Student: A helical methionine sits at the heart of this site on bacterial ketosteroid isomerase. How does the nanobody meet it?

The target is: MTNLEKSTTLLKQAYAAFNARDMEGALSTMHADVEWPNGMEGGTVHGHEGVREYWTRQWGMINPHVGPVSFELDSSGSVVVGVHQVVRDLSGKILLDRMVQHVYSVKEGLIQSMTIRD

The starting nanobody is: QVQLVESGGGVVQPGRSLRLSCAASGFAISEAVGGWYRQAPGKQRELVASIWRTPGYTNYADSVKGRFTISRDNSKNTMYLQMNSLKPEDTAVYYCATIIWESGLLRMYWGQGTQVTVSS

Computed backbone of the complex, before any changes:
């Protein structure tokens, strides 16, 4: 497998776990010291516990879905993922429906960091 | 500027009631998803109740169902948590929170927190 193919498999696994609310499955794709964006509150969260706390807070008020539709390497070796993002309230009403990019640093087969590019 | 200010916390005996208020400024609470969270010492912050833009839609943590009621008064731009039949397990800092749509993004804002202590 190429490095892109291995990273794509890892990232598809991460998105599937997130969409299934499989917290431990999603965290298992990440380094223990992962840096993750706090897109809703600003800044970044650090490590598995930071990510867990951030996602648990948002899942209490909204129902996000993140569908990866493309995977590319950029010139720096980061993986750029095209994402169809749909966020519903818990009654099912759509609050947000857009395309975004997630840019990942993957090191030693695990997610080291992510940033959101609009 | 978005701001949330909690009030109404205090020390009460088990079985008593408190009403928390969350005064909002910089946005209309009728246009946001609102919620109350709590954090006990040594525990993660947890959702207590949420209230939706669509009238009549609320949600509660199992531990507070039947005892707590979330509501809002759009004319005062204020969200409330009525807490009845309080138990020592309800002791926590309570935070109000809101989710607002800004510039094509969802943003979550928090109040400063108010302490609720239930002890005999």
């Amino acid at each position: 497998m190429t490095n892109l193919e291995k990273s794509t498999t890892l990232l598809k696994q991460a998105y599937a776990a997130f969409n299934a609310r499989d917290m431990e499955g999603a965290l298992s794709t990440m380094h223990a010291d992962v840096e993750w964006p706090n897109g809703m509150e600003g800044g970044t969260v650090h490590g598995h516990e930071g990510v867990r706390e951030y996602w648990t807070r948002q899942w209490g008020m909204i129902n996000p879905h993140v569908g990866p539709v493309s995977f590319e390497l950029d010139s720096s070796g980061s993986v750029v993922v095209g994402v169809h993002q749909v966020v519903r309230d818990l009654s099912g009403k759509i609050l947000l429906d857009r395309m975004v990019q997630h840019v990942y640093s993957v090191k030693e087969g695990l997610i080291q960091s992510m940033t959101i590019r609009d | 500027q978005v701001q949330l200010v909690e009030s109404g916390g205090g020390v009460v005996q088990p079985g008593r009631s408190l009403r928390l208020s969350c005064a909002a400024s910089g946005f209309a609470i009728s246009e946001a998803v609102g919620g109350w969270y709590r954090q006990a010492p040594g525990k993660q912050r947890e959702l207590v109740a949420s209230i939706w833009r669509t009238p009549g839609y609320t949600n509660y943590a199992d531990s507070v169902k039947g005892r707590f009621t979330i509501s809002r008064d759009n004319s005062k731009n204020t969200m409330y948590l009525q807490m009845n039949s309080l138990k020592p397990e309800d002791t926590a800092v309570y935070y109000c929170a809101t989710i607002i749509w800004e510039s094509g993004l969802l943003r979550m804002y928090w109040g400063q927190g108010t302490q609720v202590t239930v002890s005999s």

Tutor: That is target M61, numbering each chain sequentially rather than by an antibody scheme. The binder surrounds it with V33 in CDR1, W52 in CDR2, I99 in CDR3 and framework Y37. CDR3 also reaches target M40 and the strand residues V87, L95 and L96. All structures and binding effects here are computed, not measured.

Student: With that as the baseline, what do V33F and N59W do?

Tutor: Binder V33 rests on target M61, while N59 in CDR2 grazes target L90. The modelled interaction gets weaker. No reliable pose emerges, so crowding by the larger rings is only a guess, and neither change can be singled out.

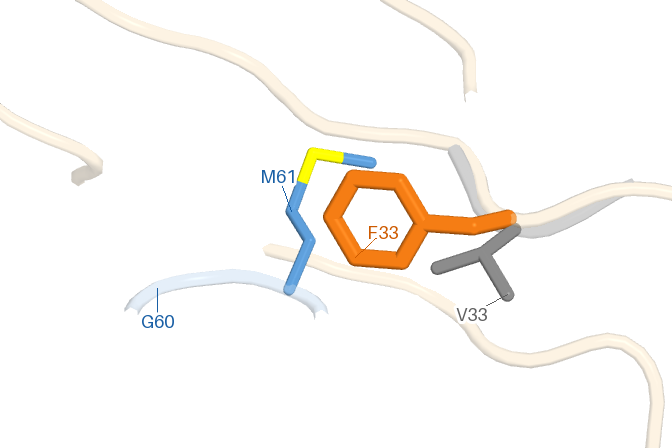
V33F overlaid on the baseline pose near target G60 and M61, with the old side chain gray, the new one orange and target residues blue. Only one of the repeated predictions is pictured each time, with dashes for its possible hydrogen bonds; some don't hold up in repeat predictions, and the text doesn't count them.

Student: What about G35A?

Tutor: This CDR1 glycine lightly touches target M61. Adding a methyl group weakens the modelled interaction and leaves the binder's placement uncertain. There may be little room for a side chain here.

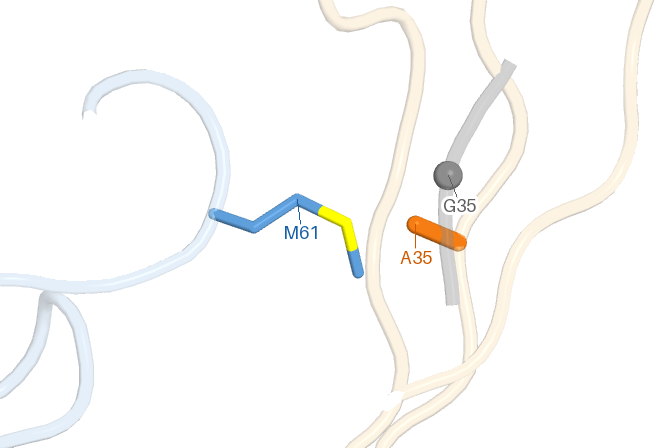
G35A beside target M61.

Student: And N59V with I99E?

Tutor: Binder N59 skims target L90, and I99 lies against target M40, M61 and I62. The predicted interaction is weaker, with no dependable pose. Burying a carboxylate among those nonpolar side chains would probably be costly, though N59V may contribute.

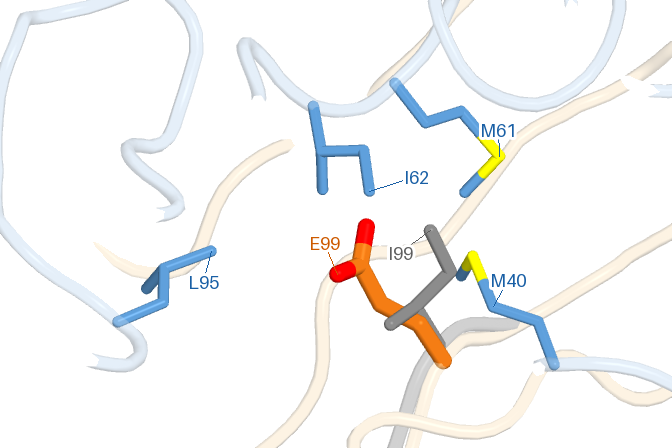
I99E overlaid on the baseline pose, with target M40, M61, I62 and L95.

Student: How does W101L fare?

Tutor: W101 in CDR3 leans on target L95 and hydrogen-bonds to its backbone. With leucine, the modelled interaction becomes much stronger, and W101L enters the baseline. L101 only brushes target L95 and L96, so its contacts don't explain the gain. Perhaps the loop settles more easily without the bulky ring.

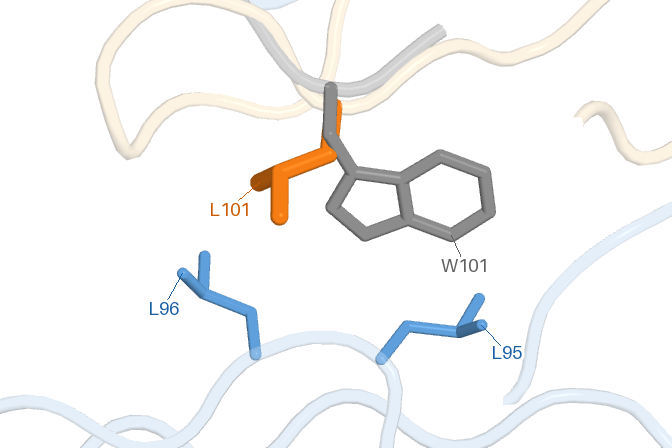
W101L beside target L95 and L96.

Student: What happens with V33Y and L106F?

Tutor: Binder V33 contacts target M61, and L106 in CDR3 now nestles against target V87, L95 and L96. This round greatly weakens the modelled interaction. There is no trustworthy pose, but either aromatic ring could overfill a space suited to a smaller side chain.

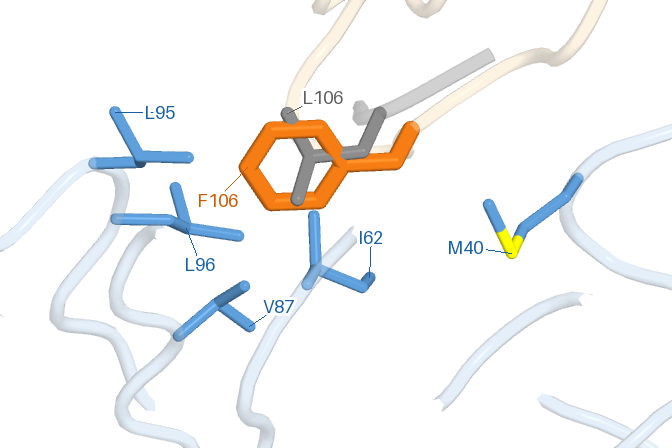
L106F among target M40, I62, V87, L95 and L96.

Student: And G34E together with S50T?

Tutor: G34 in CDR1 just reaches target M61, and S50 in CDR2 skirts target G60, M61 and L90. The predicted interaction is about the same, so the baseline stays. T50 hydrogen-bonds to the G60 backbone and presses on M61, while E34 remains marginal. Added contacts need not bring a net gain.

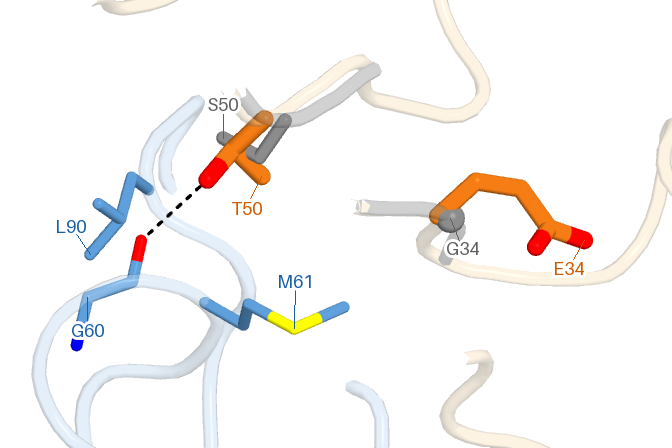
S50T and G34E with target G60, M61 and L90.

Student: What does L106I do?

Tutor: Binder L106 covers target V87, L95 and L96. Its isomer gives a weaker modelled interaction. I106 keeps V87 and L96 but loses L95, suggesting that branching closer to the backbone fits this patch less well.

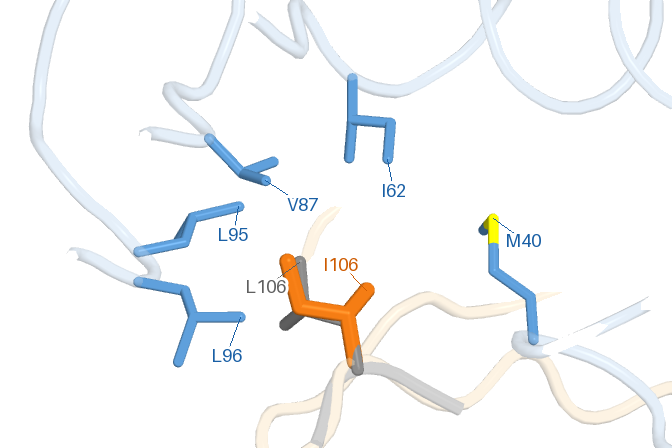
L106I among target M40, I62, V87, L95 and L96.

Student: How about G35A with M108R?

Tutor: Binder G35 grazes target M61. M108 in CDR3 lies against target M40 and E41, and its backbone hydrogen-bonds to that of M40. The modelled interaction comes out far weaker, and the pose is unresolved. G35A was already unfavorable alone, and a charge beside the nonpolar M40 may add to the cost.

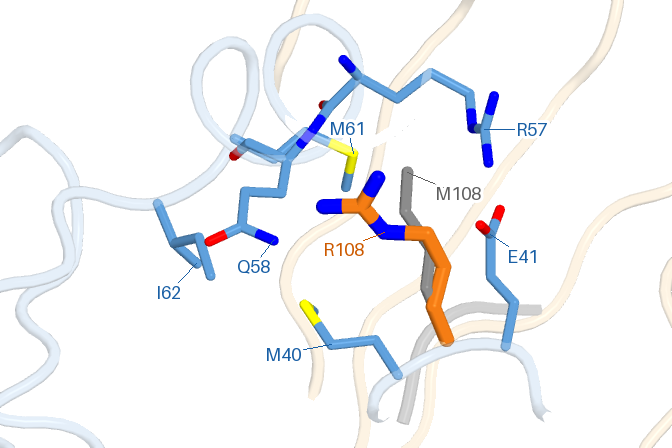
M108R overlaid on the baseline pose, with target M40, E41, R57, Q58, M61 and I62.

Student: And L106P?

Tutor: This replaces the binder leucine lying across target V87, L95 and L96. The predicted interaction weakens sharply, with no reliable placement. Proline has less reach and restricts the backbone, so it may both uncover the patch and distort CDR3.

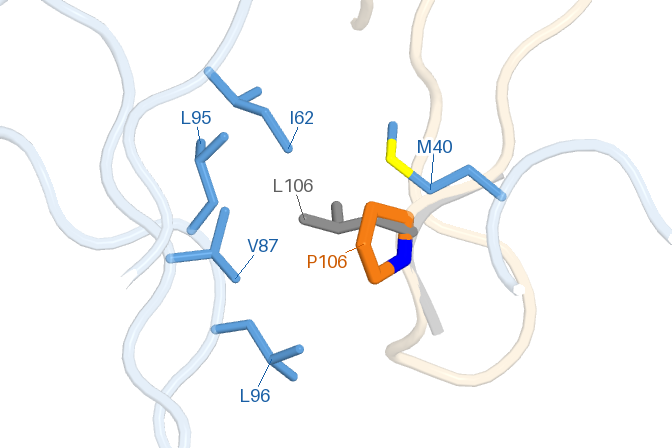
L106P among target M40, I62, V87, L95 and L96.

Student: What comes of Y57L and R107Y?

Tutor: Y57 in CDR2 rests on target S91, and R107 in CDR3 hydrogen-bonds to the backbone of target G39. Together the changes weaken the modelled interaction. L57 hardly reaches S91, Y107 only skims G39 and M40, and binder L106 loses target L95. Any of these losses could be responsible.

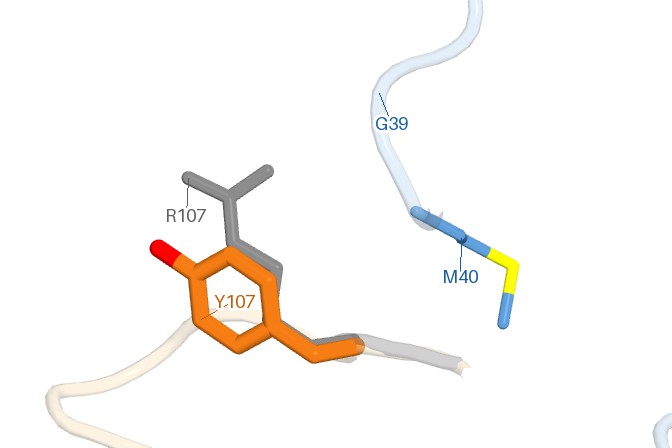
R107Y beside target G39 and M40.

Student: What about V33D with T98S?

Tutor: Binder V33 sits on target M61, which T98 in CDR3 touches lightly. The modelled interaction gets much stronger, and both changes join the baseline. D33 lies against target D89 despite their like charges, and S98 has no steady target contact.

Elsewhere, binder L47 meets target M61, binder R53 settles against target K93, and binder T54 hydrogen-bonds to target S91, while binder I99 loses target I62. The gain may come from this wider adjustment, and neither change alone can take the credit.

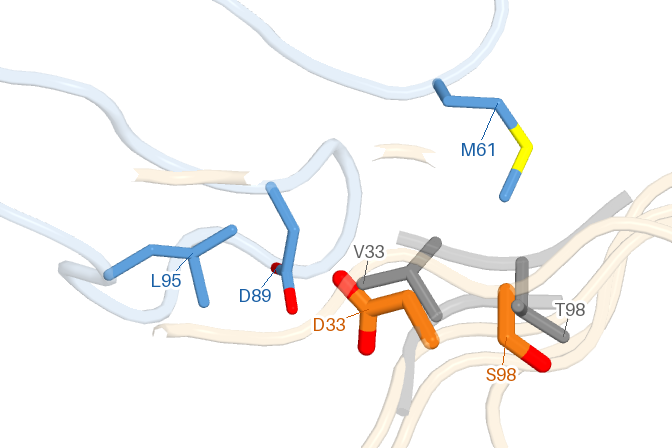
V33D and T98S with target M61, D89 and L95.

Student: And S50W with L106V?

Tutor: Binder S50 brushes target G60 and M61, while L106 spans target V87, L95 and L96. A far weaker interaction is predicted, without a dependable pose. Tryptophan may be too large beside the helix, valine too short for the strand patch, or both.

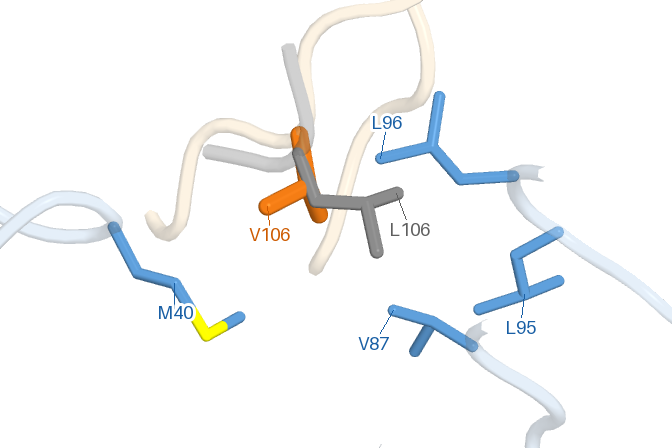
L106V overlaid on the baseline pose, with target M40, V87, L95 and L96.

Student: How do W52F and L105R fare?

Tutor: Binder W52 hydrogen-bonds to the backbone of target M61 and lies on D89, L90 and S91. L105 in CDR3 grazes target R98 and D118. The modelled interaction strengthens, so both changes are carried forward.

F52 gives up the hydrogen bond but fits against M61, D89, L90 and S91, while R105 sits near the like-charged target R98. Binder Q44 loses its hydrogen bond to target E49, and binder L47 leaves M61. A better fit of the smaller ring is plausible, but this round doesn't isolate it.

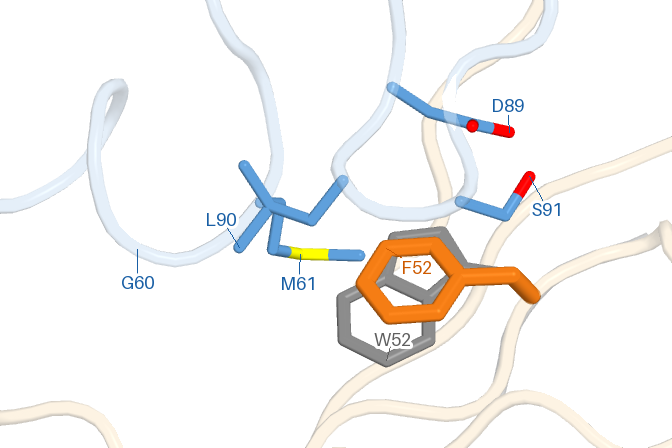
W52F with target G60, M61, D89, L90 and S91.

Student: What do D33V and S103D do?

Tutor: Binder D33 adjoins target D89, and S103 in CDR3 has no lasting target contact. The predicted interaction is essentially unchanged, and the baseline stands. V33 meets target M61 and L95, while D103 stays clear. Binder L47 and I99 regain target M61 and I62 respectively, but binder F52 loses target S91 and binder G104 loses its backbone hydrogen bond to target R98. These shifts may cancel, and aspartate seems dispensable at binder position 33 here.

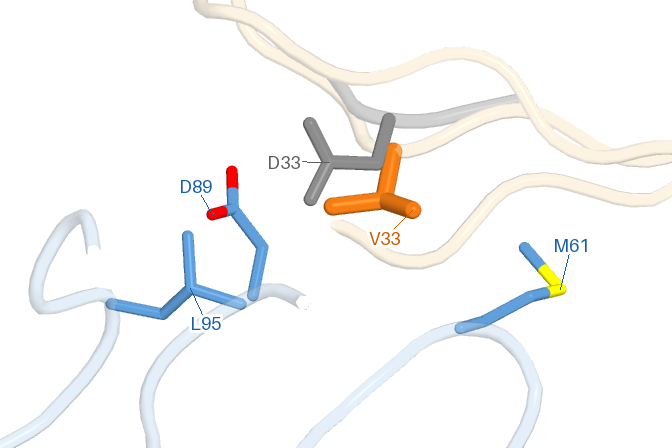
D33V with target M61, D89 and L95.

Student: And R53P?

Tutor: R53 in CDR2 lies along target K93. Proline makes the modelled interaction much weaker. P53 merely grazes target D89, although binder Q44 regains its bond to target E49 and binder M108 reaches target M61. The lost K93 contact or a constrained CDR2 backbone may be costly in this sequence.

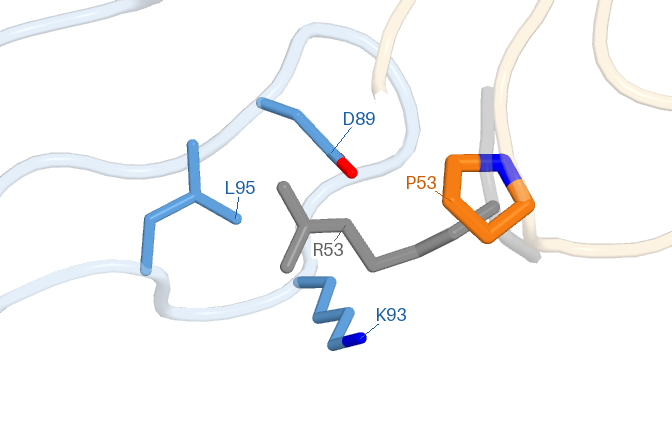
R53P with target D89, K93 and L95.

Student: What about R107W?

Tutor: Binder R107 now hydrogen-bonds to the backbone of target M40. The modelled interaction holds about level, and the change is not kept. W107 rests on M40, and binder R105 gains a hydrogen bond to the backbone of target G39, which may compensate.

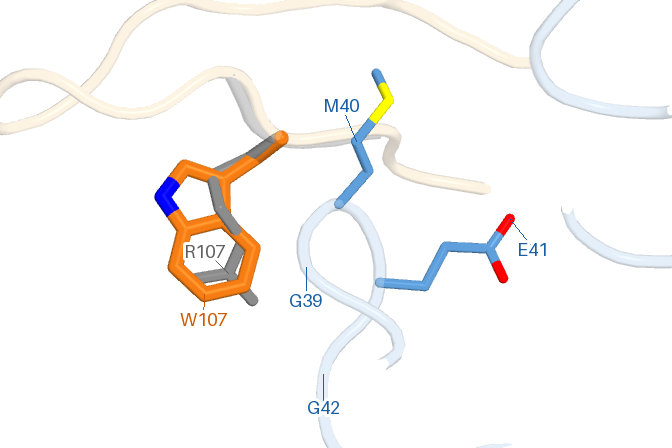
R107W with target G39, M40, E41 and G42.

Student: And D33V combined with R53P?

Tutor: Binder D33 contacts target D89, and binder R53 contacts target K93. The predicted interaction is about as strong as before, so the baseline remains. P53 only skims D89 and K93, but V33 and L47 return to target M61, and I99 to target I62. Binder Q44 loses a hydrogen bond to target E53, and F52 loses target S91.

Valine thus offsets the large predicted cost of R53P alone. Perhaps D33 needs the positive R53 nearby to tolerate target D89, whereas neutral valine does not.

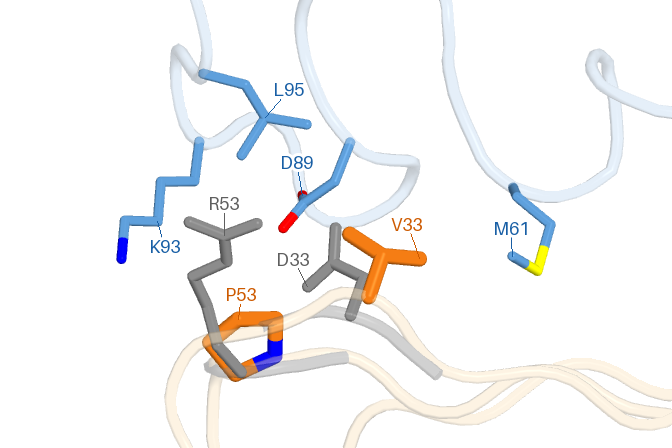
D33V and R53P with target M61, D89, K93 and L95.

Student: Which design comes out best overall?

Tutor: The one carrying V33D, W52F, T98S, W101L and L105R. Its modelled interaction is far stronger than the starting design's, and its interface is confidently predicted.

Its sequence is: QVQLVESGGGVVQPGRSLRLSCAASGFAISEADGGWYRQAPGKQRELVASIFRTPGYTNYADSVKGRFTISRDNSKNTMYLQMNSLKPEDTAVYYCASIILESGRLRMYWGQGTQVTVSS

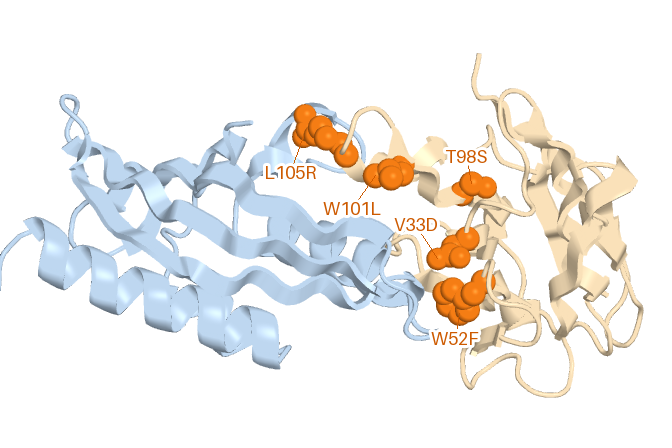
The whole final complex, with the target pale blue, the binder pale orange and side chains that differ from the start as orange spheres.

Student: So what does this target want from a binder?

Tutor: The predictions favor nonpolar cover for target M40 and M61, supplied by binder Y37, F52, I99 and M108. On target V87, L95 and L96, they favor leucine at binder position 106, where even isoleucine falls short. At binder position 101, leucine is much preferred to tropaphan's indole ring.

Around that core, the favored design hydrogen-bonds to the target's backbone, with binder Y37 reaching R57, S50 reaching G60, and R107 and M108 reaching M40, although position 107 also accepts tryptophan. Binder Q44, T54 and W110 add bonds to target E53, S91 and E41.

Binder positions 33 and 53 are best chosen together, since aspartate at 33 fares well with arginine at 53, while valine also tolerates proline there. The predictions disfavor alanine at binder position 35 and proline at 106. Less certainly, because these changes come paired with others, they argue against aromatic rings at 33, 50 and 106, and against charges at 99 and 108, beside the target's methionines.